Fitting an antibody to a charged helix and its neighboring loops

A surface that puts acids and bases side by side is awkward to bind. Charged groups give up water when they are covered, so each needs a suitable partner, and a side chain that attracts one may repel its neighbor. This site, on a nuclear transport factor 2 family protein from Nocardia, has a helix bearing both kinds of charge, flanked by loops and the end of the chain. All structures and binding changes here came from a model assessing predicted interfaces, and none was measured.

The target: MGAENYKQLMQTVFAELAQGRPARLFEIMADDCRWTVIGTTPWSGHHAGRQAIDDFVEMVDRRFTGRITSTADRFIAEGEYVVVQFHGHATTTEGRPYNNTYCWVCRLIDGKLRQITEYADTQLAMTTLFSS

The starting antibody variable domains: VH: DVQLQESGPSLVKPSQTLSLTCSVTGDSIILPYLSWIRKFPGNRLEYMGFVKDNGYTYYNPSLKSRISITRDTSKNQYYLDLNSVTTEDTATYYCANYPFVYWGQGTLVTVSA VL: DIVLTQSPATLSVTPGNSVSLSCRASQSIYSLLHWYQQKSHESPRLLIKYASRLESGIPSRFSGSGSGTDFTLSINSVETEDFGMYFCQQDYKVPVTFGGGTKLEIK

Computed backbone of the complex, before any changes:
Amino acid sequence: MGAENYKQLMQTVFAELAQGRPARLFEIMADDCRWTVIGTTPWSGHHAGRQAIDDFVEMVDRRFTGRITSTADRFIAEGEYVVVQFHGHATTTEGRPYNNTYCWVCRLIDGKLRQITEYADTQLAMTTLFSS
Amino acid sequence: DVQLQESGPSLVKPSQTLSLTCSVTGDSIILPYLSWIRKFPGNRLEYMGFVKDNGYTYYNPSLKSRISITRDTSKNQYYLDLNSVTTEDTATYYCANYPFVYWGQGTLVTVSA
Amino acid sequence: DIVLTQSPATLSVTPGNSVSLSCRASQSIYSLLHWYQQKSHESPRLLIKYASRLESGIPSRFSGSGSGTDFTLSINSVETEDFGMYFCQQDYKVPVTFGGGTKLEIK
Repeated sequence: MGAENYKQLMQTVFAELAQGRPARLFEIMADDCRWTVIGTTPWSGHHAGRQAIDDFVEMVDRRFTGRITSTADRFIAEGEYVVVQFHGHATTTEGRPYNNTYCWVCRLIDGKLRQITEYADTQLAMTTLFSS
Repeated sequence: DVQLQESGPSLVKPSQTLSLTCSVTGDSIILPYLSWIRKFPGNRLEYMGFVKDNGYTYYNPSLKSRISITRDTSKNQYYLDLNSVTTEDTATYYCANYPFVYWGQGTLVTVSA
Repeated sequence: DIVLTQSPATLSVTPGNSVSLSCRASQSIYSLLHWYQQKSHESPRLLIKYASRLESGIPSRFSGSGSGTDFTLSINSVETEDFGMYFCQQDYKVPVTFGGGTKLEIK
């Protein structure tokens, strides 16, 4: 698959994520996908393989009420990589808004998502999600 | 304020299904999360699982094959089903929100032949 | 699963004295540690969240400290209503887990 085809694939994923529907994202993940979150927050690190990613998604989902939406701002593709800049909307279980800004560096191989490196505002995460 | 109350049988026979109801009353009667937690004799607490306001459920892996948590939003009720119980499931069962600020009063369920 | 070890198991104290209760995690949980009190025939009550934040309505004689693996709940000038069980709970990894408890009793 060429870079343009991978870009289009990720565009389909984010069309669903904008509506709070993550199923397409998980459908295209390889079983050995690694989701890396930058920084030194409680969520930061390498979440590798289906079980570790499921555990991570549960911990994320537990902190929010209602839909978590992600709206793509830009897609950039080269080789096996698609970079997506996007902004999110979520509400914590205590009613606080969590509207972070993200960049995913995604690596795709054989039509499957093999790596996500997630960059975000870690200060917003710490002050909104993990502190009093 | 929100109030939670557990109800159900106090005695269940081994191999049967333990079924409990959590009833929610108060000003904000739909919780973002409803959790089930049990306390064994000897004061050990175990998180069992929760259901989110969008209907998704999460279960402690130690119980995953036996547990079901459901809800009926029209009645503001949440349900725990624990299948194939043994005497080791004897405990006081609580429902609680998340973070665990609001707790029910707890209901003791004894599993005995 | 993350194991939380509370010590001591039982702590006897004369009202008016101060005490500290320990909770140790089997791995770093950052500051994602909460403290609960449970008196006889009552439901648990949240005291401290995120290791050190006092929950609304809890007396200021309660305080929490620690991060990583070692956490402390402190009670300044214990009052008669403080006797009961105290539990810590981690909120870092699935499944969330509780410590075994410390019983605070009158000396």

H: and L: mark the antibody's heavy and light chains, and unprefixed residues belong to the target. Numbering is sequential along each chain.

The helix presented acidic D54, D55, E58 and D61, followed by basic R62 and R63. At the start, H:K52 formed a salt bridge with D61, L:D91 with R63, and L:K49 with E94 in a nearby loop. The light chain also covered T41 and P42, along with F130 and S132 in the target's tail. Each design was built on the best so far, the incumbent, and compared with it.

With L:L32K+L:Y50L+L:R53G, predicted affinity decreased sharply. In CDR-L1, L:L32 had rested against P42 and F130, while in CDR-L2, L:Y50 had covered F130 and S132, and L:R53 had touched S132. The variant could not be placed reliably, so its contacts are unknown. Adding a charge beside nonpolar residues while shrinking two neighbors may have undermined the patch.

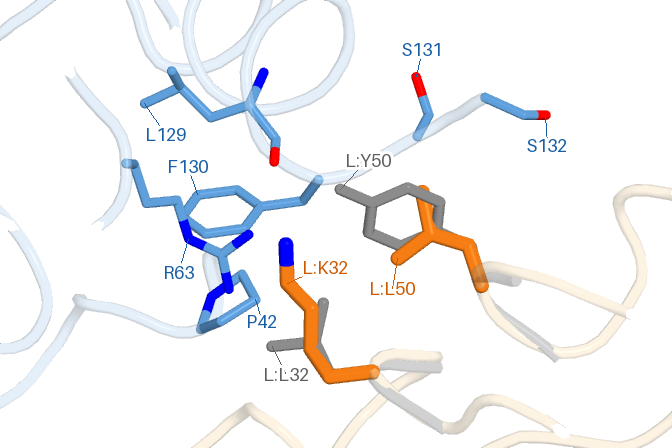
L:L32K and L:Y50L laid onto the earlier pose near P42, F130 and S132, with old side chains gray, new ones orange and target residues blue. Only one of the repeated predictions is pictured each time, with dashes for its possible hydrogen bonds; the discussion ignores those that don't recur across predictions.

H:P99Y+L:Y92F was computed to be unfavorable. The CDR-H3 proline had grazed T93, and the tyrosine lay against E94 instead. In CDR-L3, L:F92 kept its predecessor's packing on P42. The contacts offer no clear cause, though losing a rigid proline or a hydroxyl could have mattered.

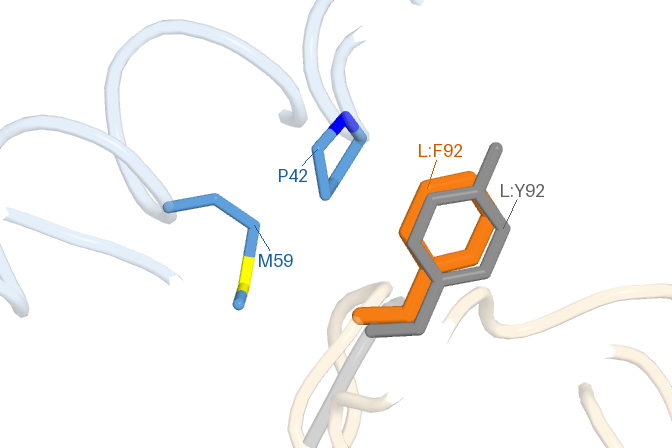
L:Y92F beside P42 and M59.

Predicted affinity was lower for H:Y56F+L:S31N. The CDR-H2 ring at H:56 traded a faint contact with D61 for one with E58. In CDR-L1, asparagine hydrogen-bonded to the F130 backbone, where serine had no stable contact. A gained bond does not explain a decrease, and the starting antibody remained the incumbent.

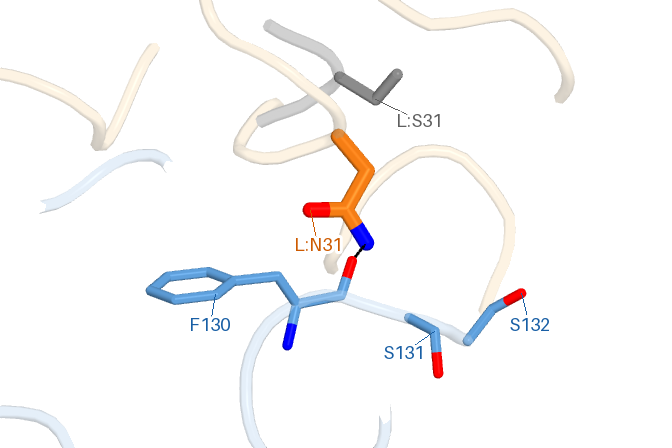
L:S31N near F130, S131 and S132.

For H:P32Y+H:Y58R+L:Y30F, predicted affinity increased. In CDR-H1, H:Y32 spread over T65 and G66, where proline had only brushed T65. H:Y58 in CDR-H2 had simply leaned on E58, but arginine formed salt bridges with D55 and E58 and a hydrogen bond to the D54 backbone. L:F30 stayed on T41 and P42, and L:Y92 picked up M59. Broader coverage and charge pairing were both plausible contributors, and all three substitutions were carried forward.

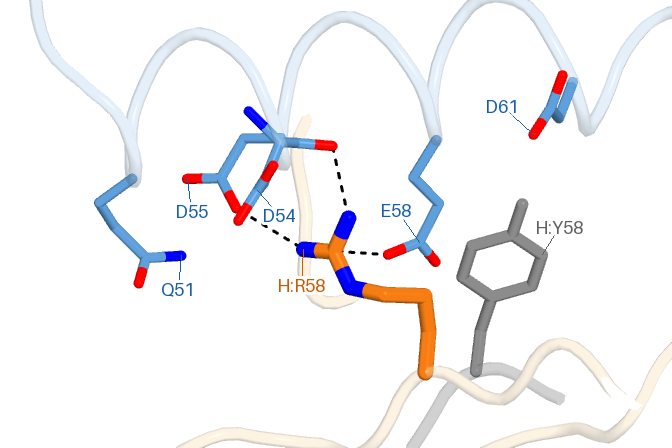
H:Y58R among D54, D55, E58 and D61.

L:S31N+L:K93G was computed to be favorable and became the incumbent. Where serine had skimmed F130, L:N31 hydrogen-bonded to the F130 backbone and to S132. The CDR-L3 lysine had made no lasting contact, whereas glycine bonded to R62 through its backbone. Removing a positive side chain may have let the loop settle against that arginine. L:S31N had also been part of a decrease, so its own contribution remained uncertain.

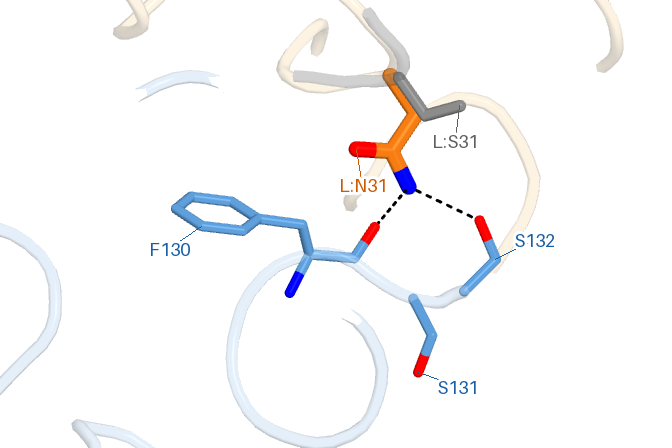
L:S31N with the tail residues F130, S131 and S132.

Predicted affinity decreased with H:Y33D+H:Y98W+L:Y50A. H:Y33 in CDR-H1 had hydrogen-bonded to the backbone of D61 and R62, but aspartate held no contact, perhaps being too short and repelled by D61. In CDR-H3, tryptophan stayed on R62 and bonded to its backbone, yet lacked the tyrosine's bond to R63. L:A50 kept a backbone bond to S132, which needs no particular side chain.

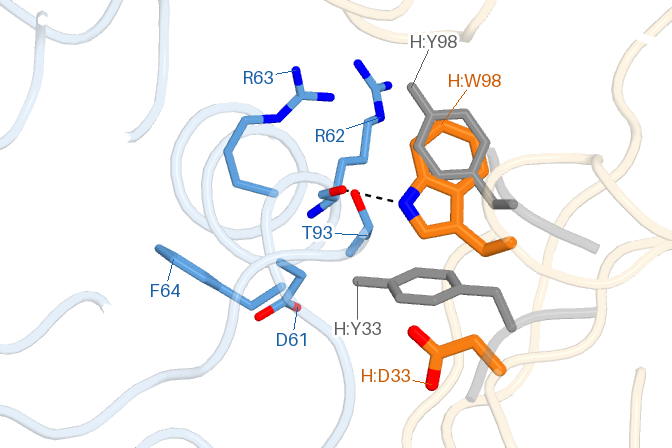
H:Y98W and H:Y33D around D61, R62 and R63.

H:Y56I+L:Y50F left predicted affinity essentially unchanged, and the incumbent stayed. Isoleucine, like tyrosine, hardly reached D61. L:F50 lay along F130, S131 and S132 but lost the backbone bond to S132, while H:R58 let go of D54 and paired with D61. The gains and losses may have canceled.

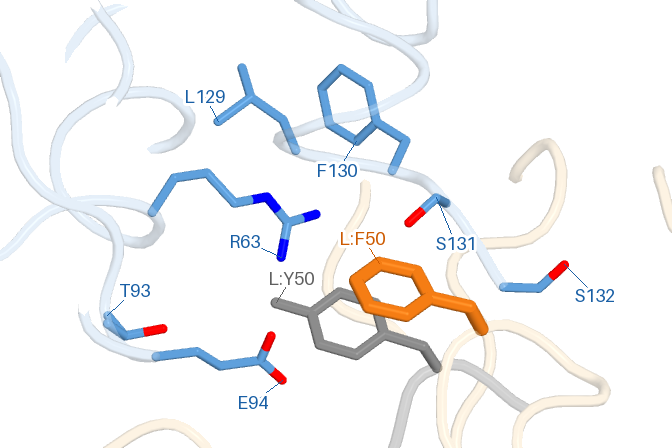
L:Y50F alongside F130, S131 and S132.

L:F30Y+L:G93E was computed to be strongly unfavorable. The restored tyrosine covered T41 and P42 just as phenylalanine had. Glutamate, however, lost glycine's backbone bond to R62 and only grazed M59. The salt bridges from L:D91 to R63 and from L:K49 to E94 also disappeared. This suggests that a side chain at L:93 disturbed the loop, though the two substitutions were not separated.

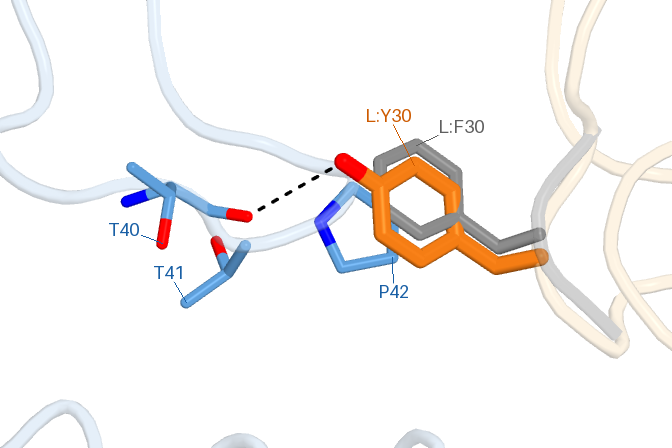
L:F30Y against T40, T41 and P42.

L:F30R alone lowered predicted affinity. Arginine kept the packing on T41 and P42 and added a hydrogen bond to the T40 backbone, but several heavy-chain contacts slipped, including H:Y32 on G66. A flexible, charged chain probably made a poorer cover for this uncharged loop than a ring did.

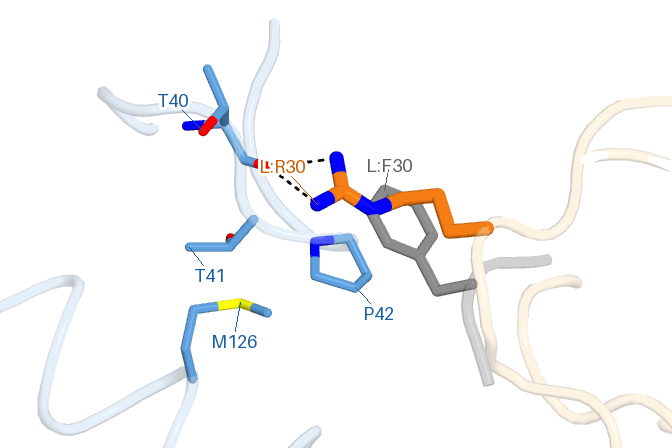
L:F30R near T40, T41 and P42.

The combination H:R58H+H:Y98E+L:F30Q was computed to be unfavorable. Histidine touched E58 and hydrogen-bonded to D61, but gave up arginine's salt bridges. H:E98 paired with R62 in place of tyrosine's packing there and its bond to R63. L:Q30 reached P42 but not T41. The new salt bridge apparently could not make up for the rest.

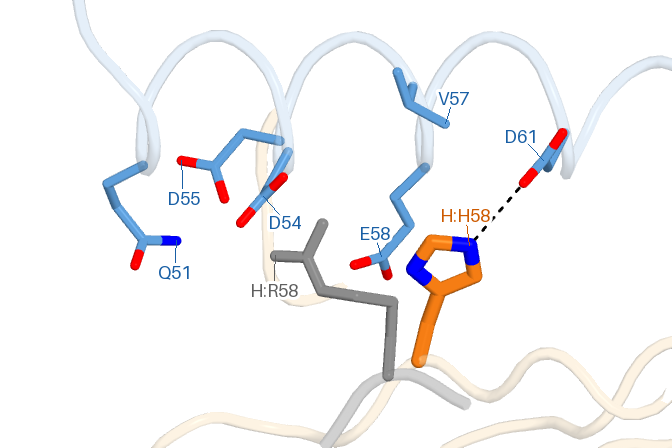
H:R58H facing D54, D55, E58 and D61.

With L:F30L, predicted affinity was far lower. Leucine retained P42 but lost T41, while L:Y92 came off M59 and L:D91 lost its packing on R62. Being hydrophobic was evidently not enough. A broad ring may both span the target loop and support nearby CDR-L3, which would fit the smaller predicted loss with arginine, a side chain that still reached both T41 and P42.

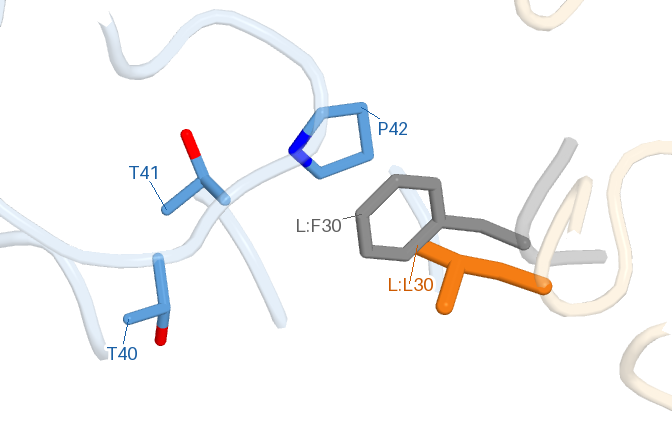
L:F30L next to T40, T41 and P42.

Predicted affinity held about level for H:Y33R+L:N31F+L:R53Q, so the incumbent stood. H:R33 exchanged tyrosine's backbone bonds for salt bridges with E58 and D61. L:F31 gave up asparagine's bonds to the tail and scarcely met M126. L:Q53 stayed on S132 and removed a positive charge near R96, but lost arginine's salt bridge with E94, and L:K49 lost its own. A gain on the helix could have been masking losses elsewhere.

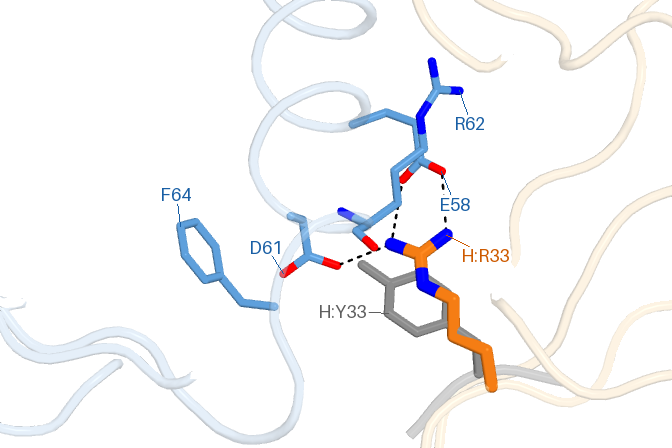
H:Y33R near E58, D61 and R62.

On its own, H:Y33R increased predicted affinity and became the incumbent. In place of tyrosine's bonds to the D61 and R62 backbone, arginine formed a salt bridge with D61 and lay against R62. A long, positive side chain seemed to suit this acidic spot, consistent with aspartate finding no contact there. The result also implied that L:N31F+L:R53Q had offset the benefit.

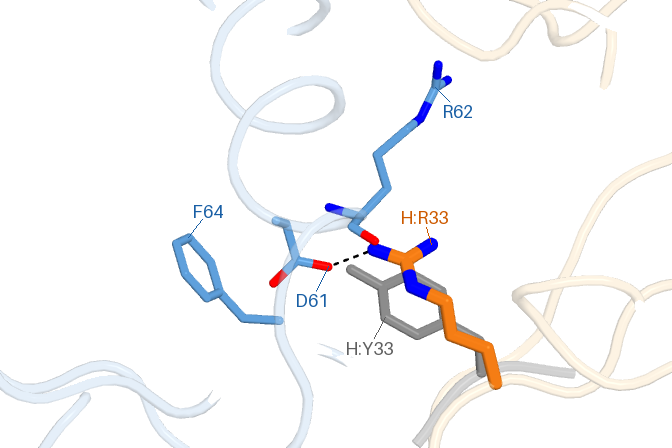
H:Y33R with D61, R62 and F64.

A large decrease in predicted affinity followed L:L32E+L:Y92L. Glutamate kept leucine's contact with F130 and added a salt bridge to R63, but R63 lost its links to both L:D91 and H:Y98. L:L92 still covered P42 and M59, and gained a backbone bond to R62 while losing tyrosine's bond to the P42 backbone. The new acid may have competed for an arginine that already had good partners.

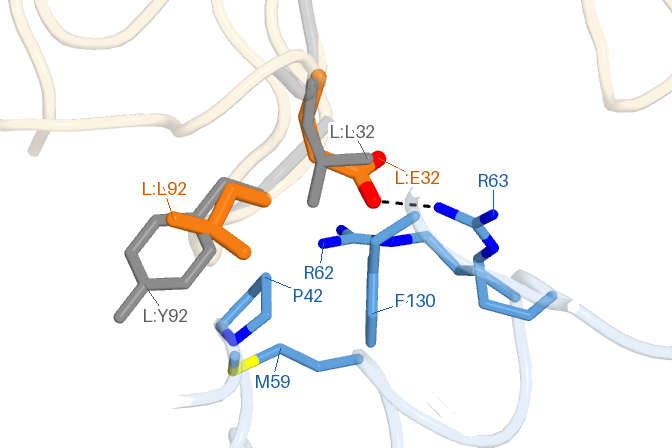
L:Y92L and L:L32E around P42, M59, R63 and F130.

L:V96I made no appreciable difference to predicted affinity and was not kept. The extra carbon turned a glancing CDR-L3 contact with R62 into closer packing, which seemingly added little at an arginine already well surrounded.

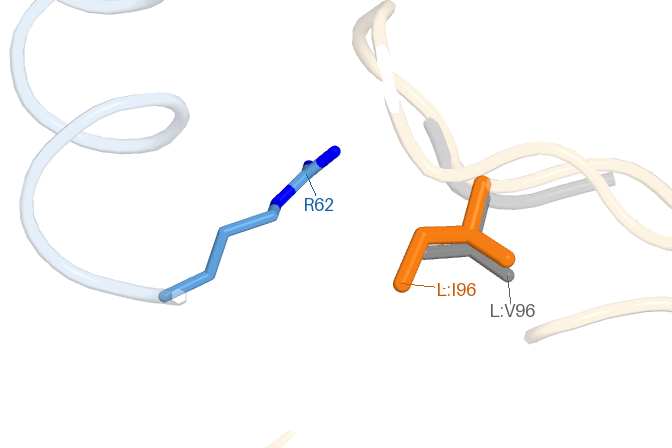
L:V96I beside R62.

The reversion H:R58Y was computed to be about neutral, leaving the incumbent in place. Tyrosine kept none of arginine's contacts with D54, D55 and E58, but H:R33 acquired a salt bridge with E58. The two arginines may therefore have overlapped in function, making H:R58 less important than its contacts suggested.

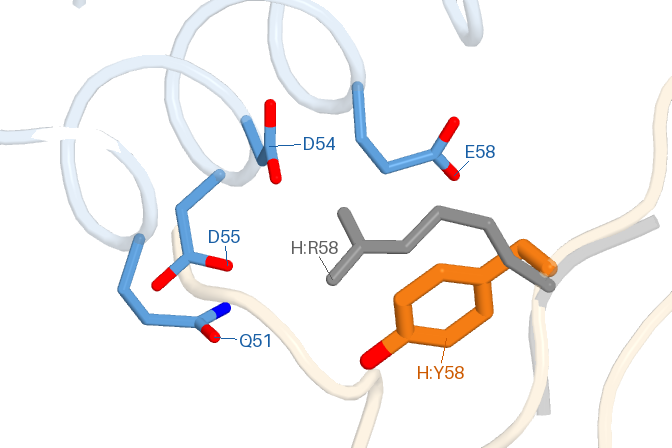
H:R58Y near D54, D55 and E58.

Predicted affinity was lower with L:N31F+L:S52N+L:R53Q. L:F31 packed against F130 at the expense of hydrogen bonds to the tail, while L:N52 in CDR-L2 preserved serine's bond to S132. L:Q53 still touched S132, but E94 again lost both basic partners, and the bond from H:Y98 to R63 also went. This agreed with the earlier sign that L:N31F and L:R53Q were costly together.

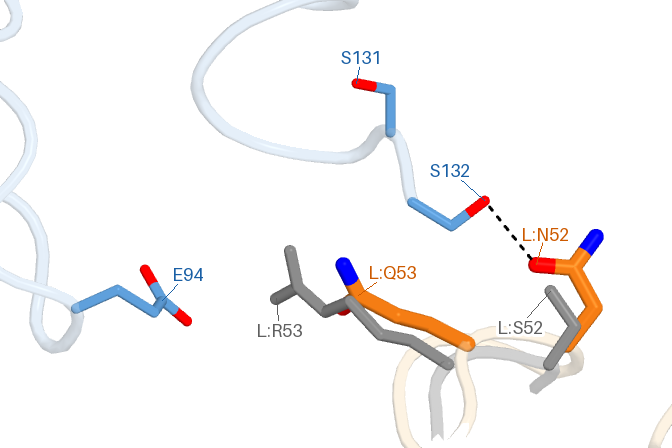
L:R53Q and L:S52N near E94, S131 and S132.

The best design overall carried H:P32Y+H:Y33R+H:Y58R+L:Y30F+L:S31N+L:K93G. Its interface was modelled with confidence, and its predicted affinity was far higher than the starting antibody's.

Its sequence: VH: DVQLQESGPSLVKPSQTLSLTCSVTGDSIILYRLSWIRKFPGNRLEYMGFVKDNGYTRYNPSLKSRISITRDTSKNQYYLDLNSVTTEDTATYYCANYPFVYWGQGTLVTVSA VL: DIVLTQSPATLSVTPGNSVSLSCRASQSIFNLLHWYQQKSHESPRLLIKYASRLESGIPSRFSGSGSGTDFTLSINSVETEDFGMYFCQQDYGVPVTFGGGTKLEIK

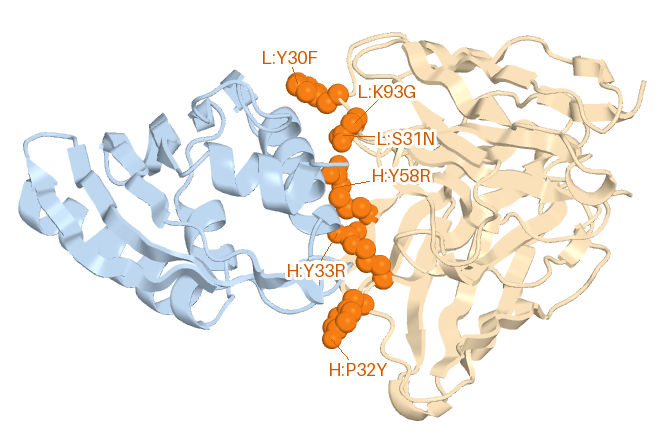
The whole final complex, with the target pale blue, the antibody pale orange and the side chains that differ from the start as orange spheres.

The predictions favored long, positive side chains facing the helix's acids, most clearly arginine at H:33, which joined H:K52 on D61. Arginine at H:58 reached D55 and E58 but was replaceable by tyrosine with H:R33 present. Around R62 and R63, they favored keeping aspartate at L:91, tyrosine at H:98 and glycine at L:93. The flanking loops were best served by aromatic rings: phenylalanine at L:30 on T41 and P42, tyrosine at L:92 on P42 and M59, and tyrosine at H:32 on T65 and G66. The tail suited leucine at L:32 and hydrogen-bonding asparagine at L:31, while E94 suited basic residues at L:49 and L:53. Apart from H:33 and L:30, these preferences rested largely on combined substitutions.

The predictions argued against leucine or arginine at L:30 and, less directly, against a charge at L:32, an acid at H:33 or L:93, and leaving E94 unpaired. Above all, they favored preserving the network around R63, since both designs seen to break its salt bridge with L:D91 suffered large decreases in predicted affinity.